# An antibody Fv against a winged helix-turn-helix domain

The surface covered by the binder centred on one largely hydrophobic helix of the target, a winged helix-turn-helix domain-containing protein from Gammaproteobacteria. It extended to the loop preceding that helix, to neighbouring helices and loops, and to the end of the chain. All structures and outcomes here were computed, so each change in binding is a prediction rather than a measurement.

Target sequence: AGQGNPISLTRKEFLLLWLLASRAGEIVPRTAIASEVWGINFDSETNTVDVAIRRLRAKVDDPFEKKLIMTVRGMGYRLQAE

Starting Fv: VH: QVQLQESGPGLVKPSETLSLTCTVSGGSIDADGVVWGWIRQPPGKGLEWIGSILDGSYTSYNPSLKSRVTISVDTSKNQFSLKMNSMTAADTAVYYCAREDYQVVRTRRLRLLADSDYWGQGTLVTVSS VL: QSALTQPPSVSGAPGQRVAISCTGSSAKIGGYLFIHWYQQLPRTAPKLLIYGNNKRPSGVPDRFSGSQSGTSASLVITGLQPEDEADYFCQSFRFRGSRQVFGTGTKVTVL

Binder residues carry the prefix H: for the heavy chain or L: for the light chain, and target residues have no prefix. Numbering runs sequentially along each chain and follows no antibody scheme.

## The central helix and its edges

Step 1 changed H: tyrosine 58 to phenylalanine and H: leucine 112 to phenylalanine, and the calculation favored the pair over the start. In CDR-H2, H:Tyr58 had rested on Leu15, Trp18, Leu19 and Glu36 and hydrogen-bonded to Ser22. H:Phe58 gave up that bond, kept the packing and reached Val37.

In CDR-H3, H:Leu112 had covered Phe14 and Trp18, and the larger ring added Leu17 and Ala21. Fuller coverage of the nonpolar helix face probably outweighed the lost hydrogen bonds, which included two elsewhere in the interface. Both edits were carried forward, with their separate contributions unknown.

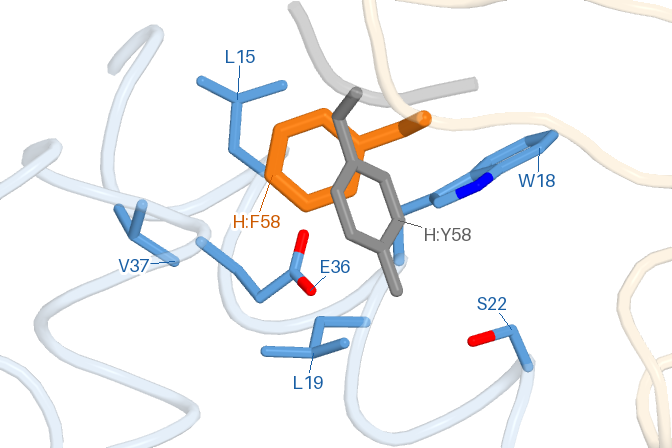
H: tyrosine 58 to phenylalanine near Leu15, Trp18, Ser22 and Val37, with the old side chain gray, the new one orange and target residues blue. The close-ups each come from a single predicted structure, whose polar contacts are dashed; the discussion ignores those that don't recur across predictions.

Step 2 changed L: phenylalanine 95 to glutamine, which was superior by the score and was kept. This CDR-L3 ring had lain against Ala21 and Leu79, whereas the glutamine only grazed Ala21 and Ser22. A polar side chain may suit this edge of the interface, but the contacts did not explain the gain.

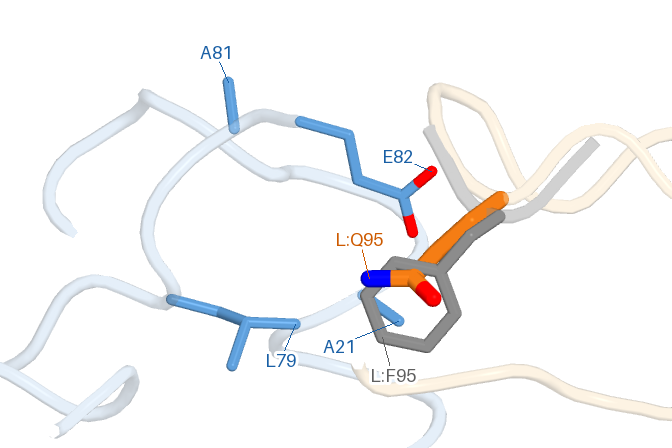
L: phenylalanine 95 to glutamine, with Ala21 and Leu79.

In step 3, H: phenylalanine 58 to methionine scored level with the best design so far and was not adopted. Methionine met the same Leu15, Trp18, Leu19 and Glu36, along with Val37. A flexible nonpolar chain could apparently stand in for the ring.

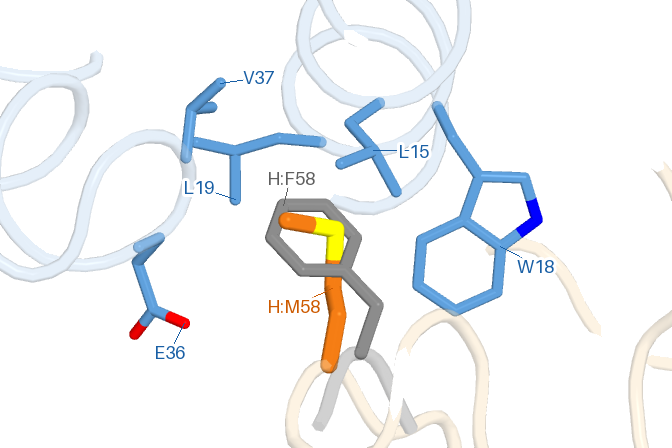
H: phenylalanine 58 to methionine, with Leu15, Trp18, Leu19, Glu36 and Val37.

Step 4 took H: leucine 54 to methionine, and the calculation had no clear preference. Both side chains reached from CDR-H2 to Phe14, Leu15 and Trp18, as might be expected of hydrophobic residues of similar size. Leucine stayed.

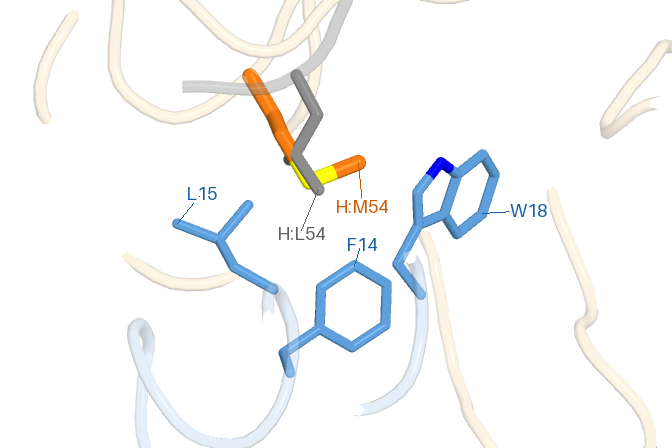
H: leucine 54 to methionine, with Phe14, Leu15 and Trp18.

L: leucine 33 to lysine, in step 5, left the score about where it was. Neither residue at this CDR-L1 position made a lasting contact with the target, so the new charge had no evident partner. The edit was dropped.

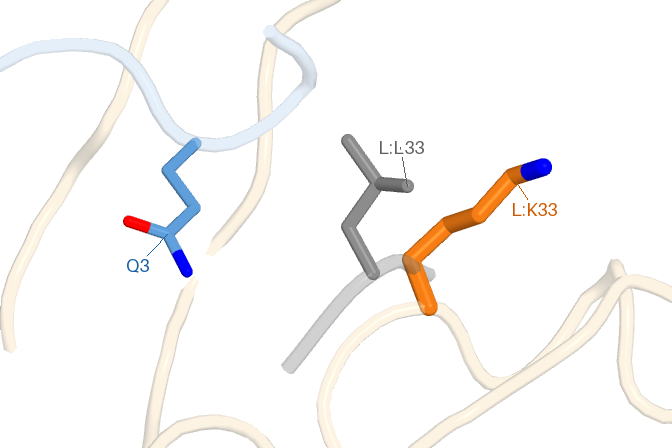
L: leucine 33 to lysine, with Gln3.

## The long heavy-chain loop and its neighbours

Step 6 combined H: threonine 107 to serine with H: alanine 114 to leucine, giving a design that was superior by the score. Both positions lay in CDR-H3. Serine, like threonine, only brushed Gly4 and Phe64. H:Ala114 had made no stable contact, but the longer leucine reached Trp18, while H:Tyr102 lost touch with that ring and H:Leu110 with Val60.

New nonpolar packing on the tryptophan was a plausible source of the gain, although neither edit was tested alone. Both were carried forward.

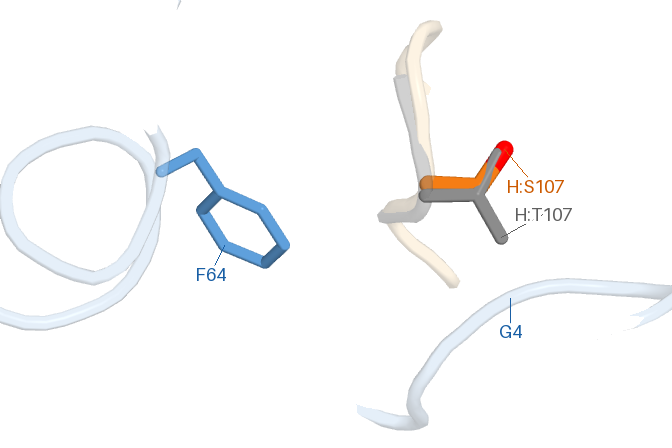
H: threonine 107 to serine, with Gly4 and Phe64.

Step 7, H: leucine 54 to isoleucine, was neither favored nor disfavored. Isoleucine preserved the packing on Phe14, Leu15 and Trp18, though the hydrogen bond from this position's backbone to Arg11 disappeared. The site seemed tolerant of a change in branching, and leucine was retained.

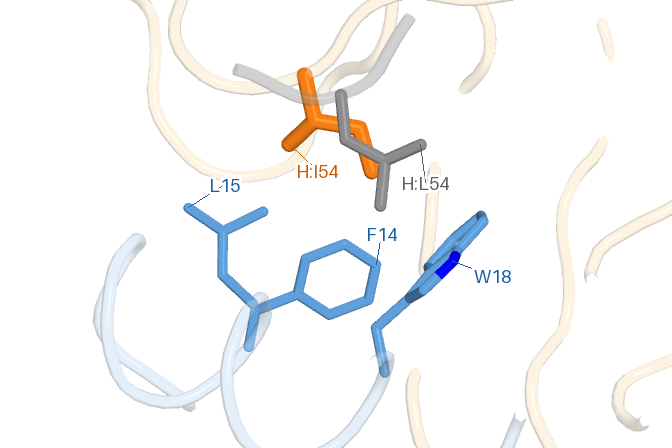
H: leucine 54 to isoleucine, with Phe14, Leu15 and Trp18.

Step 8 changed H: tyrosine 102 to phenylalanine and H: leucine 110 to isoleucine, and the result tied with the best design so far. Either ring at H:102 lay on Phe14, which suggested that the hydroxyl mattered little. H:Ile110 added Val60 and Leu68 to leucine's contact with Leu17, yet the wider contact brought no net predicted benefit. Neither edit was kept.

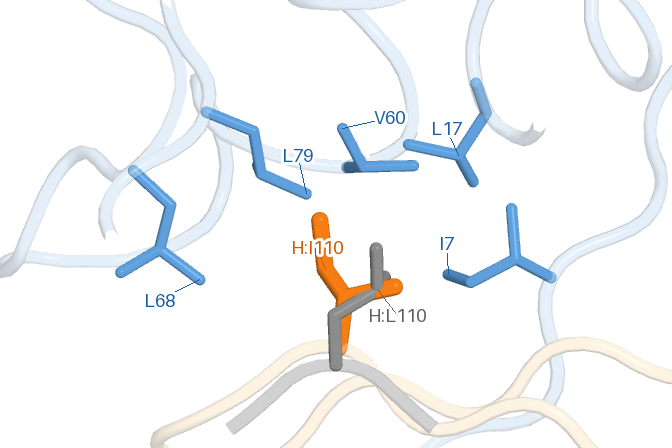
H: leucine 110 to isoleucine, with Leu17, Val60 and Leu68.

In step 9, H: aspartate 32 to asparagine and H: phenylalanine 58 to tyrosine together made no clear difference to the score. The CDR-H1 aspartate had only skimmed Arg11, and asparagine skimmed both Arg11 and Leu9. The restored tyrosine held Leu15 and Trp18 but lost Leu19, without regaining its bond to Ser22. Elsewhere, H:Leu110 reached Leu79 and H:Arg111 lost a salt bridge to Glu82.

The pair was set aside. Its neutrality hinted that H:Phe112 had mattered more than H:Phe58 in step 1, though the accompanying edit left this uncertain.

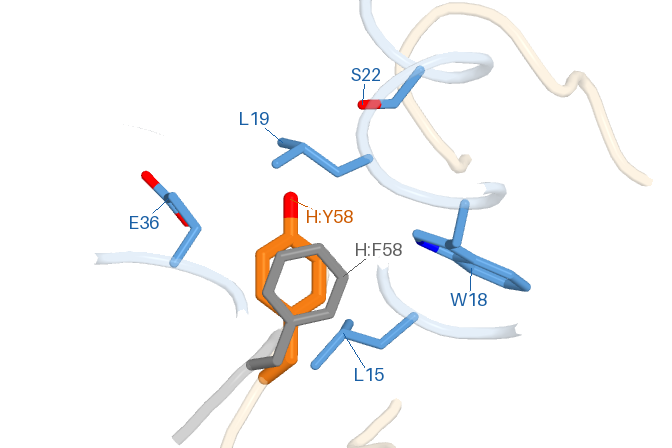
H: phenylalanine 58 to tyrosine, with Leu15, Trp18, Leu19 and Ser22.

## Around Trp18 and Arg11

Step 10 changed L: phenylalanine 93 to tyrosine, which the calculation rated about equal. This CDR-L3 residue traded packing on Trp18 for a hydrogen bond to it. H:Val35 gained contact with Trp18, but H:Leu114 and L:Ser98 lost theirs, and H:Asp55 lost a salt bridge to Lys12. Gains and losses may have cancelled, and phenylalanine stayed.

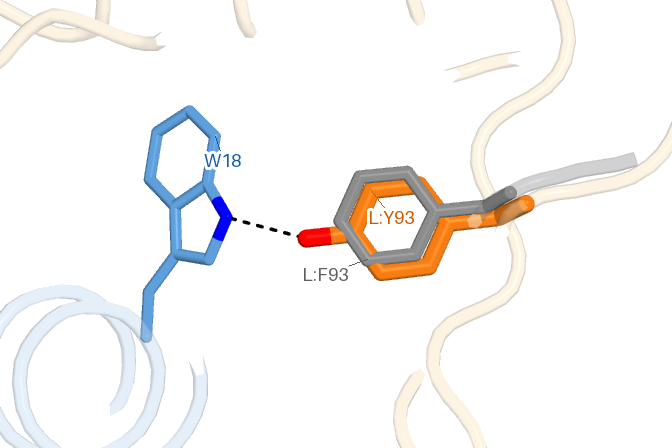
L: phenylalanine 93 to tyrosine, with Trp18.

With H: alanine 31 to aspartate, step 11 also came out even by the score and was not retained. An acid near Arg11 might have formed a salt bridge, but none appeared. Both residues bonded to the arginine through their backbone, which needs no particular side chain.

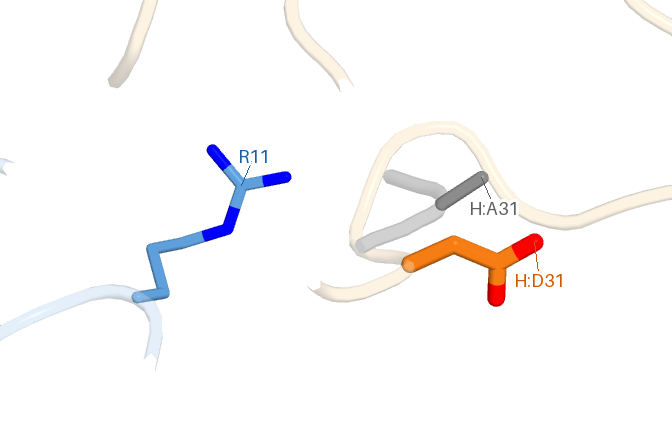
H: alanine 31 to aspartate, with Arg11.

Step 12 paired H: leucine 54 to phenylalanine with L: phenylalanine 93 to leucine, and the calculation was indifferent. H:Phe54 kept Phe14 and Leu15, lost Trp18, and lay against Arg11 in place of the backbone hydrogen bond. L:Leu93 still touched Trp18. Both sites appeared to accept either a ring or an aliphatic chain, and the best design so far stood.

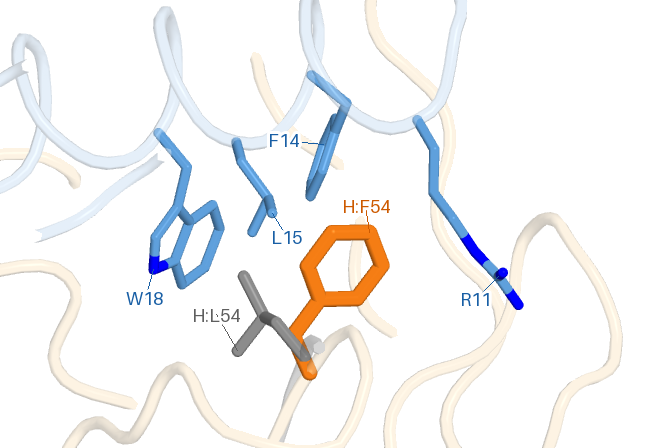
H: leucine 54 to phenylalanine, with Arg11, Phe14, Leu15 and Trp18.

Step 13 changed H: phenylalanine 112 to tyrosine and H: leucine 114 to isoleucine, a pair strongly disfavored by the calculation and discarded. H:Tyr112 kept the contacts with Phe14, Leu17, Trp18 and Ala21 and added hydrogen bonds to the backbone of Leu17 and Trp18. H:Ile114 still met Trp18.

The contacts alone did not explain so large a drop. Burying a hydroxyl against a helix whose backbone is already hydrogen-bonded may have cost more than it returned, or isoleucine's branching may have strained the loop. The two could not be separated.

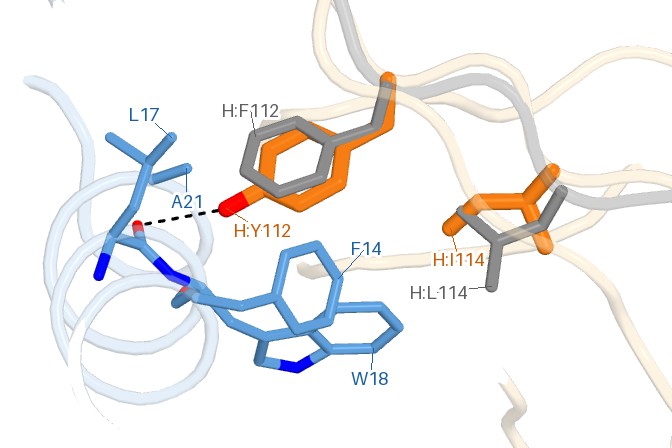
H: phenylalanine 112 to tyrosine and H: leucine 114 to isoleucine, with Phe14, Leu17, Trp18 and Ala21.

In step 14, L: serine 98 to leucine was favored by the calculation. Serine had touched only Trp18, whereas leucine spread from CDR-L3 across Trp18, Ala21 and Ser22. The larger nonpolar side chain probably shielded more of this end of the helix from water. It joined the best design so far.

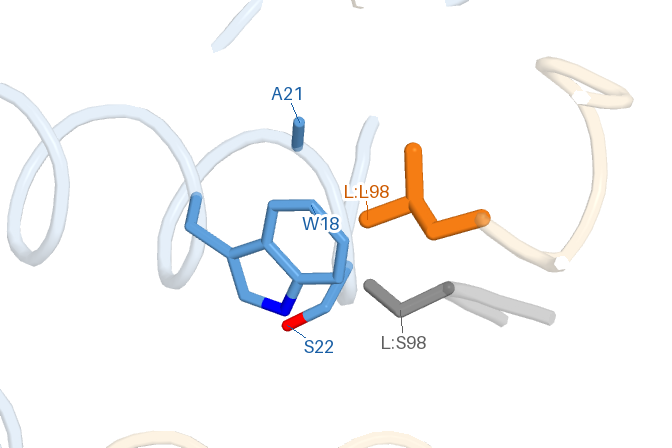
L: serine 98 to leucine, with Trp18, Ala21 and Ser22.

Step 15 tried L: phenylalanine 93 to leucine on its own, with no appreciable change in the score. Both residues leaned on Trp18, supporting the inference that this contact did not require an aromatic ring. Phenylalanine remained.

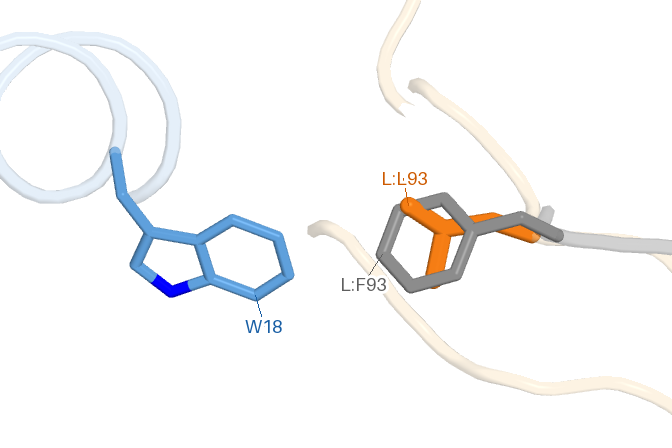
L: phenylalanine 93 to leucine, with Trp18.

Step 16 changed H: alanine 31 to serine and H: leucine 54 to tyrosine, and the design was far inferior by the score. Both positions lost their backbone hydrogen bonds to Arg11, although H:Tyr54 still covered Phe14 and Leu15. H:Asp32 gained a salt bridge to Arg11, and L:Phe93 lost Trp18.

The bond at H:54 had been lost without penalty in steps 7 and 12, so that loss alone was an unlikely cause. Losing both bonds, or bringing a hydroxyl to a nonpolar patch, might have been responsible. Neither edit was isolated, and neither was kept.

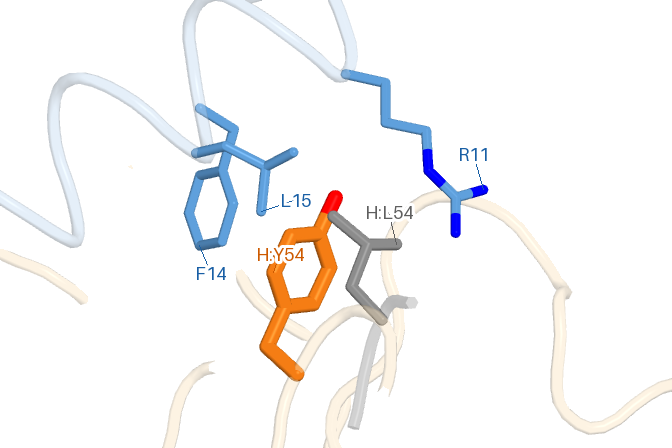
H: leucine 54 to tyrosine, with Arg11, Phe14 and Leu15.

## The interface as a whole

The best design overall came from step 14 and carried H:Phe58, H:Ser107, H:Phe112, H:Leu114, L:Gln95 and L:Leu98. It was far superior to the start by the score, and its interface was predicted with moderate confidence.

Final Fv: VH: QVQLQESGPGLVKPSETLSLTCTVSGGSIDADGVVWGWIRQPPGKGLEWIGSILDGSFTSYNPSLKSRVTISVDTSKNQFSLKMNSMTAADTAVYYCAREDYQVVRSRRLRFLLDSDYWGQGTLVTVSS VL: QSALTQPPSVSGAPGQRVAISCTGSSAKIGGYLFIHWYQQLPRTAPKLLIYGNNKRPSGVPDRFSGSQSGTSASLVITGLQPEDEADYFCQSFRQRGLRQVFGTGTKVTVL

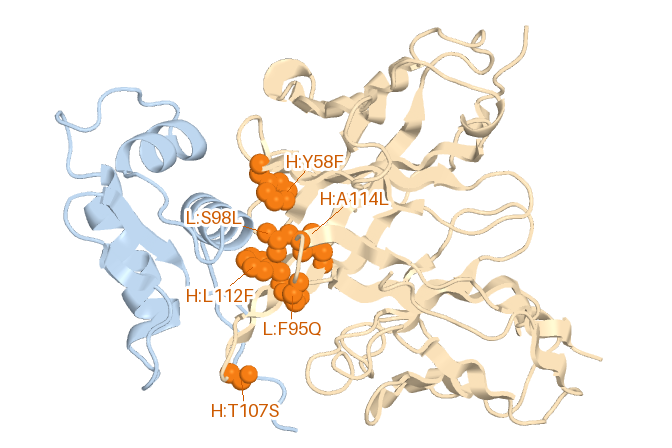
The whole final complex, with the target pale blue, the binder pale orange and side chains that differ from the start as orange spheres.

The predictions favored nonpolar coverage of the helix from Phe14 to Ser22, especially around Trp18. Phenylalanine at H:112 and leucine at H:114 and L:98 supplied it, though only the L:98 gain was isolated. H:54, H:58 and L:93 each accepted several hydrophobic side chains, while at the edge L:95 was better as glutamine than as phenylalanine.

Around this core, H:Tyr102, H:Val104 and H:Leu110 provided further packing. H:Val104 and H:Arg106 paired with the backbone of Ile7 and Asn5, and salt bridges joined H:Arg106 to Asp61 and H:Asp55 to Arg11. These three residues were never varied, so their importance rested on modelled contacts alone.

The predictions argued against tyrosine at H:112 with isoleucine at H:114, and against tyrosine at H:54 with serine at H:31. Added charges without a partner gained nothing. Overall, they favored keeping the backbone bonds to Arg11 and covering the helix with well-fitted hydrophobic side chains, rather than adding hydroxyl groups against it.